# Reading a minibinder's interface with a GyrI-like protein

The target is a GyrI-like small molecule binding domain-containing protein from Actinomycetes.

Target sequence: MTLPAAGDEPATATIGAATFLSTTGQGVPGTDEFYAAKAKLGAAAGQLGHSGPIEILYWFEPEHGDVGIADFYWTVPLEHLRWRMLVHVPDDITLPAELAAALTDAGLFLFPYKEGKVVQVMHHGPFAGEDETMKRLGAYADAHGLRRRGPHHEIHLDTFDRTTPQDHFRTILRDPVT

Starting minibinder, 72 residues: SITDNDTPADLRRYTFSLKRIEDTKAEMVIVAERSKKRGGEEKGSDADEYKVLSDALRIAQAAARMLEFKAA

Here is the predicted structure of the unmutated complex.
């Protein structure tokens, strides 16, 4: 399995179709609900034999207006933030009926996704420092006439919980564009 | 369906699922004892925690049965 990659400078890329085990929620990242969902997804993916990075799609419903790249987290109150957590699974995954039902009842679903043309950049360090990196990503998109057209995407290359020191985290910040 | 042609990867997944079953059951006992000490059911965190563990147990059991070797 090839891990997701990004350079230290903003760039465009094309992301092909993939399939994920997923679960959704709402609200501020870093709450008990957020970490419970993350743990649930990771454990279920492990039961299926898959342990790649956790990825998270973030969006706001259209009633909150257009939200750009650079200011994504600072335009709308985060209680309205929607998220979908993902772990990559094979496109041809087949689940026996009993297992599929158990996953569904637990709020876990297969999610096919073709992200397409994106802008992306590697963020190094604590999540609190993402404002600087997202400004750079947004400026890159603006300079190239690109606009966000779908969920903001974060890919966590390092395993973490609430207490994990963040000094050396690697997070790909990615936005699909038109 | 599962066949007799299991791979080493399938065996690791089966062993993992068995471990998850045992660990999840043990945690459910802990949560149940904690709830009893609190003098009854609390709709909030105890019920939610038990549901999370019950869901995890069901998933692990289903995964193990998918990969189960023939046994009496």

Binder helix 1 lies against target G46, Q47 and G49. Helix 2 covers a largely nonpolar patch made of target P96, L99, A102, L103 and A106, and forms salt bridges with target E98 and D105.

All structures and outcomes here are computed predictions, not measurements. Each mutant is made from the reference, the best design so far, and compared with it. Residues belong to the binder unless marked as the target's.

## The two helices and their surroundings

Q: I59 rests on target A102 and L103, and M66 on target P96 and L99. Is predicted complex formation favoured or disfavoured by I59E+M66L?

A: Disfavoured, and no reliable pose emerges. Burying a charge at 59 is a plausible cause, though neither replacement is tested alone.

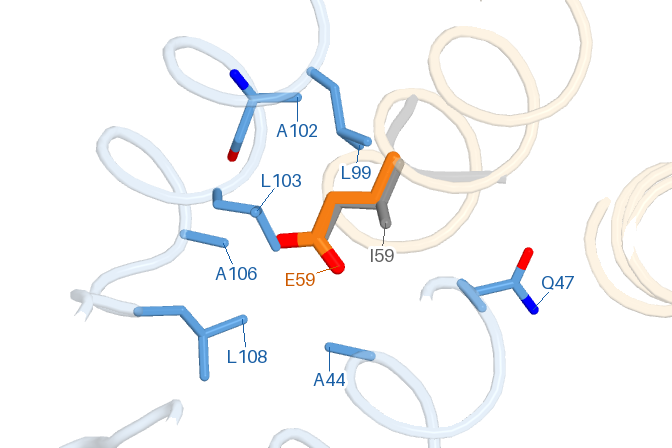
I59E overlaid on the reference pose near target A102 and L103, with the old side chain gray, the new one orange and target residues blue. Here and below, any dashes link polar atoms that lie close in one sampled model; a bond that most other predictions lack is treated as absent in the text.

Q: R13 touches target G49, while R58 meets target A102 and pairs with target D105. Does R13P+R58I leave predicted binding unchanged?

A: No, it goes down, and the binder's placement becomes uncertain. Proline may disturb helix 1, and isoleucine cannot keep the salt bridge.

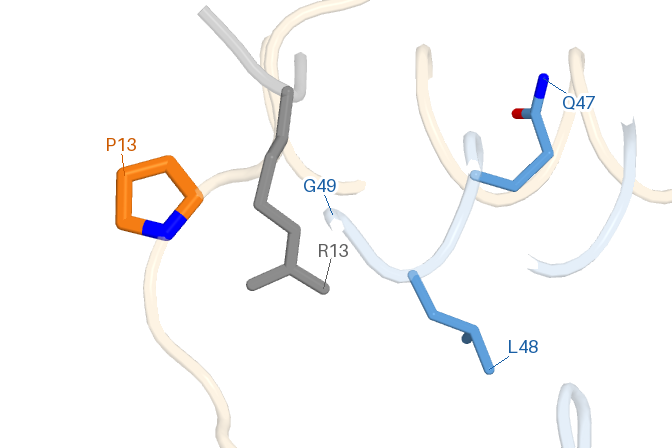
R13P overlaid on the reference pose beside target Q47, L48 and G49.

Q: D4, in a loop, has no lasting target contact, unlike R58 at target A102 and D105. With D4E+R58K, would modelled binding get stronger?

A: No, it would stay about the same. E4 remains free and K58 only grazes target A102, suggesting that the salt bridge is dispensable.

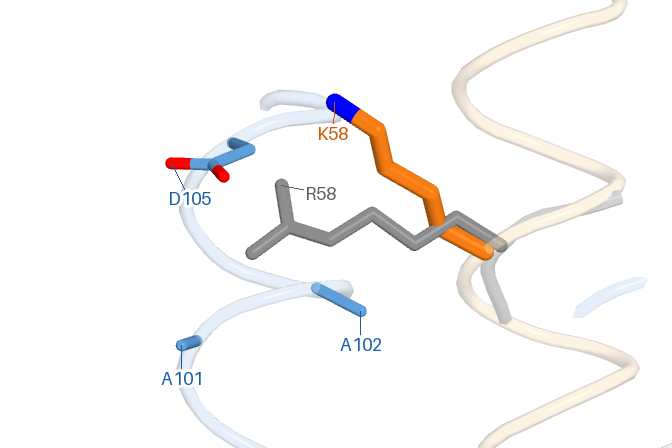
R58K near target A101, A102 and D105.

Q: I59 sits on target A102 and L103, and A60 brushes target Q47. Is I59H+A60H expected to make the binder stickier?

A: No, less sticky, with no dependable pose. Two bulky, polar rings may fit poorly where nonpolar side chains face the target.

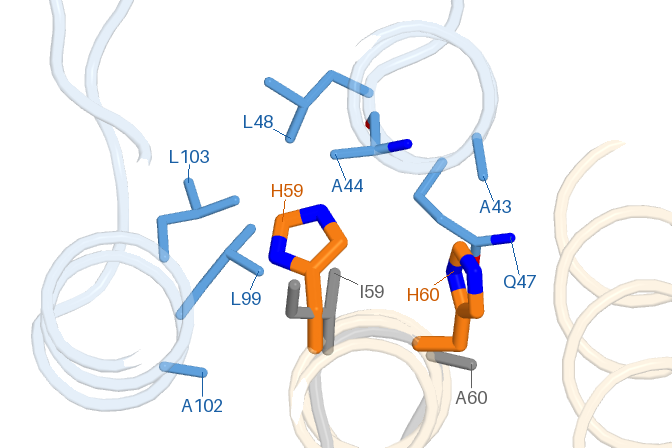
I59H+A60H overlaid on the reference pose near target Q47, A102 and L103.

Q: S45, early in helix 2, has no consistent target partner. Does S45R favour or disfavour predicted complex formation?

A: Neither; formation is essentially unaffected. R45 finds no partner either, and the starting design remains the reference.

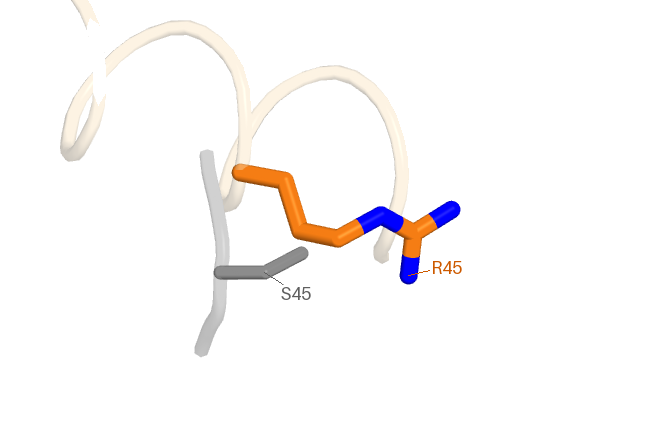
S45R, with no target residue near enough to draw.

Q: S45 is unengaged, while M66 lies against target P96 and L99. Does S45R+M66S leave computed binding unchanged?

A: No, it goes up, and this mutant becomes the reference. R45 is still unengaged, and S66 just reaches target P96. Since S45R alone changes little, M66S probably supplies the gain, but the contacts do not explain it.

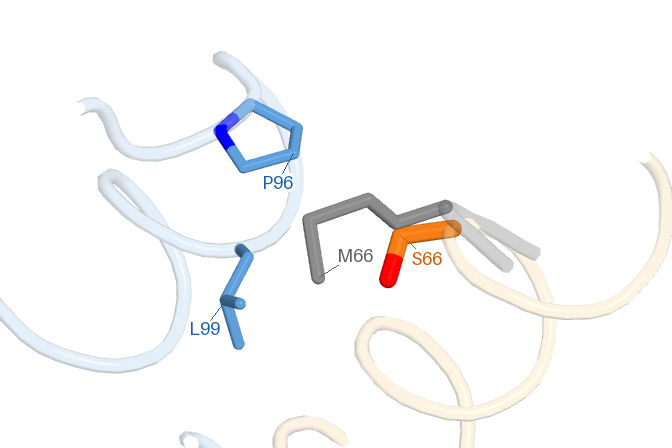
M66S beside target P96 and L99.

Q: R58 contacts target A102 and D105, and A62 nestles against target E98 and L99. If the binder carried R58I+A62N, would predicted binding strengthen?

A: No, it would weaken greatly, leaving no trustworthy pose. Asparagine may be too large and polar for alanine's place, though R58I could contribute.

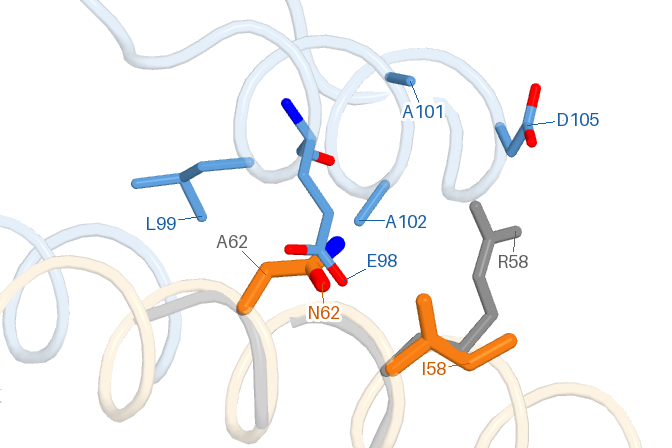
R58I+A62N overlaid on the reference pose near target E98, L99, A102 and D105.

Q: S17 hydrogen-bonds to target Q47, and A62 sits against target E98 and L99. Does S17L+A62N make the modelled binder stickier?

A: No, far less sticky, and it cannot be placed with confidence. Two large losses sharing A62N cast suspicion on that replacement without isolating it; leucine also cannot make serine's side-chain hydrogen bond.

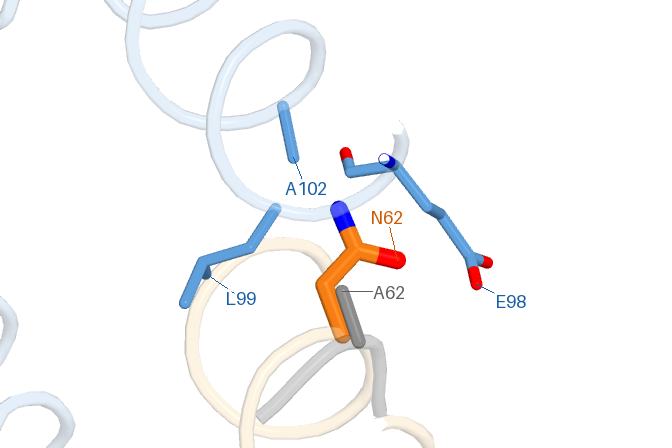
A62N overlaid on the reference pose beside target E98, L99 and A102.

## The start of helix 2 and the N-terminal loop

Q: Neither G44 nor D48 keeps contact with the target. Is predicted complex formation favoured or disfavoured by G44R+D48I?

A: Strongly favoured, and both replacements enter the reference. R44 forms a salt bridge with target D32, against which I48 and R45 also settle. R20 gains hydrogen bonds to target Q47 and the backbone of target A43, while R58 loses its hold on target A102 and D105. Adding a positive charge and removing a negative one probably suits this acidic spot, and replacing glycine may steady the helix. Each replacement's share is unknown.

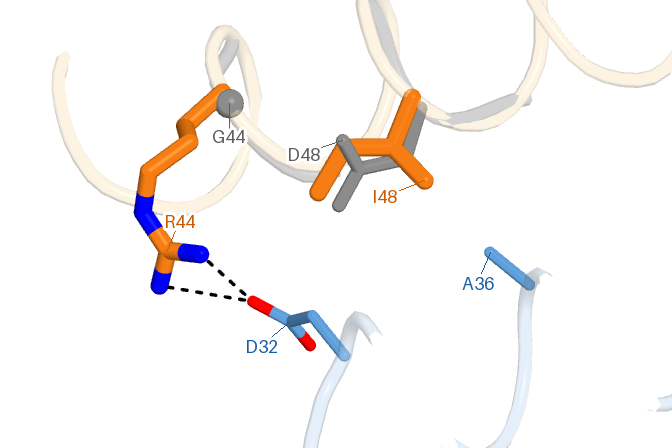
G44R+D48I near target D32 and A36, with the old binder overlaid on the new pose.

Q: D6, in the loop, makes no persistent target contact. Does D6M leave predicted binding unchanged?

A: No, it goes up, so D6M joins the reference. M6 has no steady partner either, and R20 loses its hydrogen bond to target Q47. The contacts leave this gain unexplained.

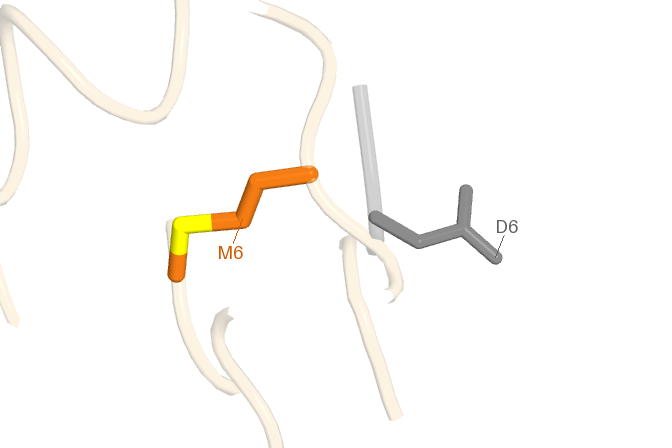
D6M, with no target residue close enough to show.

## Charged residues along the interface

Q: R58 now only skims target A102, as F69 does target E98. With R58H+F69H, would computed binding get stronger?

A: No, it would stay about the same, and the reference stands. Both histidines keep those faint contacts, suggesting that these positions contribute little here.

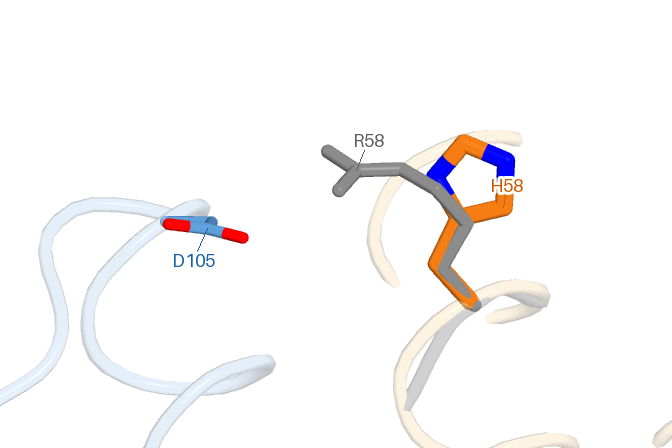
R58H near target D105.

Q: R45 forms a salt bridge with target D32, close to the like-charged target R162, and R65 forms one with target E98. Is R45A+R65Y predicted to make the binder stickier?

A: No, less sticky. A45 loses contact, and Y65 rests on target E98 without pairing charges. R44 also loses its bridge to target D32. The lost salt bridges probably outweigh any relief from repulsion, including that between E41 and target D32.

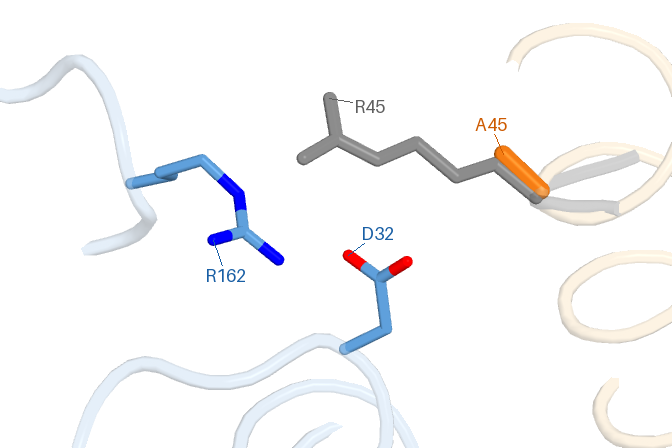
R45A near target D32 and R162.

Q: R58 grazes target A102, while R65 pairs with target E98. Does R58P+R65K favour or disfavour modelled complex formation?

A: It disfavours it. P58 still grazes target A102, K65 holds no contact, and D55 shifts from target A106 to target K40. Lysine's shorter reach and proline's strain on the helix are both plausible causes.

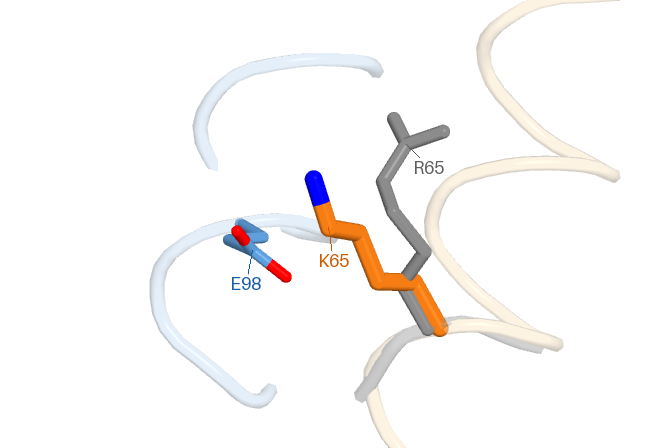
R65K beside target E98.

Q: R20 hydrogen-bonds to the backbone of target A43, and D55 leans on target A106. Does R20H+D55V leave expected binding unchanged?

A: No, it goes down. H20 bonds to target Q47 instead, V55 meets target K40, and I59 loses contact with target A102. The new contacts apparently fail to compensate for the old.

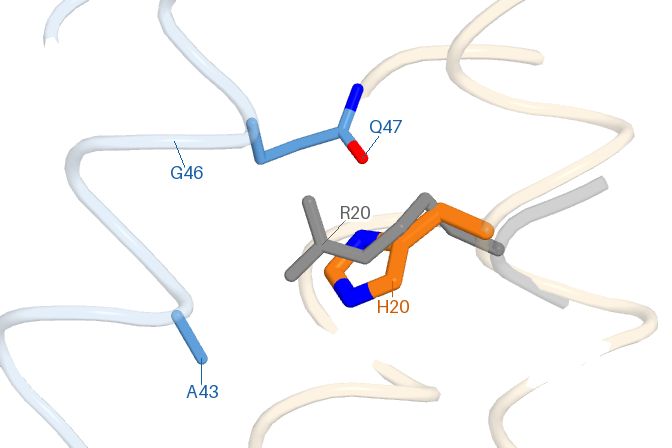
R20H near target A43, G46 and Q47.

## The contact face of helix 2

Q: A62 fits against target E98 and L99, and A63 against target Q47 and L99. If the binder carried A62G+A63L, would predicted binding strengthen?

A: No, it would weaken sharply. G62 hardly reaches its partners, and L63 keeps only target L99. On helix 1, F16, S17 and R20 lose their contacts with target G46, Q47 and A43, respectively. Glycine may leave a gap or loosen the helix, while leucine may wedge helix 1 away.

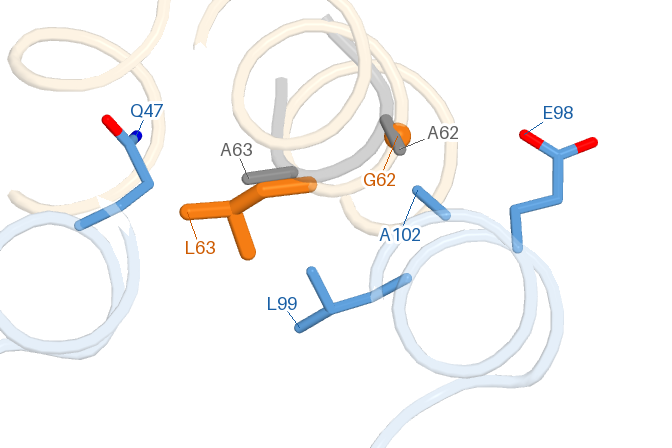
A62G+A63L among target Q47, E98, L99 and A102.

Q: D55 lies on target A106, and A56 lightly touches target A43. Does D55E+A56W make the binder stickier in the prediction?

A: No, far less sticky. E55 keeps target A106 and adds a salt bridge to target K40, while W56 presses on target A39, K40 and A43. However, V52 loses target A39, and K51 comes near the like-charged target K40. Tryptophan's bulk may disrupt the fit despite the added contacts, though its effect is not isolated.

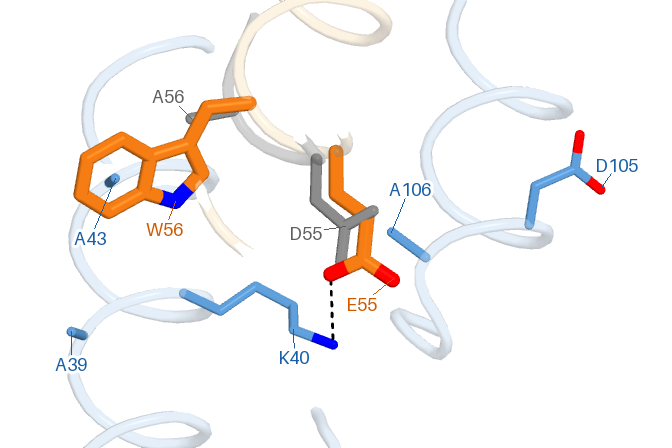
D55E+A56W near target A39, K40, A43 and A106.

## The whole interface

The best design carries D6M+G44R+S45R+D48I+M66S. It is predicted to bind far better than the start, with a confidently modelled interface.

Final sequence: SITDNMTPADLRRYTFSLKRIEDTKAEMVIVAERSKKRGGEEKRRDAIEYKVLSDALRIAQAAARSLEFKAA

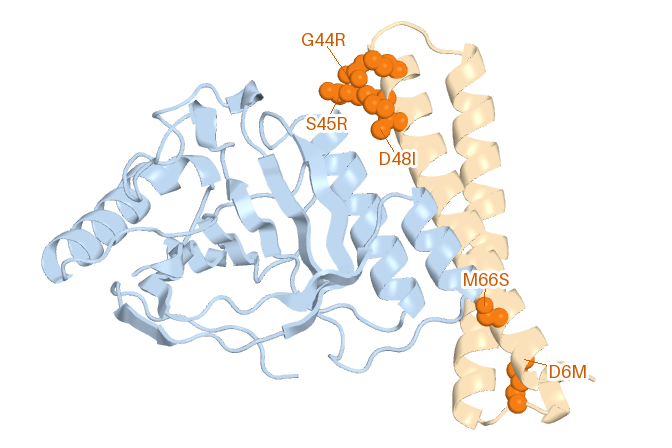
The final complex, with the target pale blue, the binder pale orange and side chains that differ from the start as orange spheres.

The predictions favour a close-fitting nonpolar face on helix 2: I59 on target A102 and L103, small alanines at 62 and 63 against target L99, and V52 on target A36, A39 and K40. Beside target P96, serine appears preferable to methionine at 66. Helix 1 supplies the aromatic F16 against target G46 and Q47, with hydrogen bonds from S17 to target Q47 and from R20 to the backbone of target A43.

Around this face, they favour arginines opposite acidic residues: R44 at target D32 and E33, R45 at target D32, and R65 at target E98. They also favour isoleucine at 48, tested only alongside R44, and methionine at 6, for unclear reasons. Position 58 seems to tolerate lysine or histidine.

The features to avoid are inferred from paired replacements: charged or polar residues at 59, departures from alanine at 62, bulk at 56, 60 or 63, proline within either helix, and loss of the arginines at 20, 45 and 65.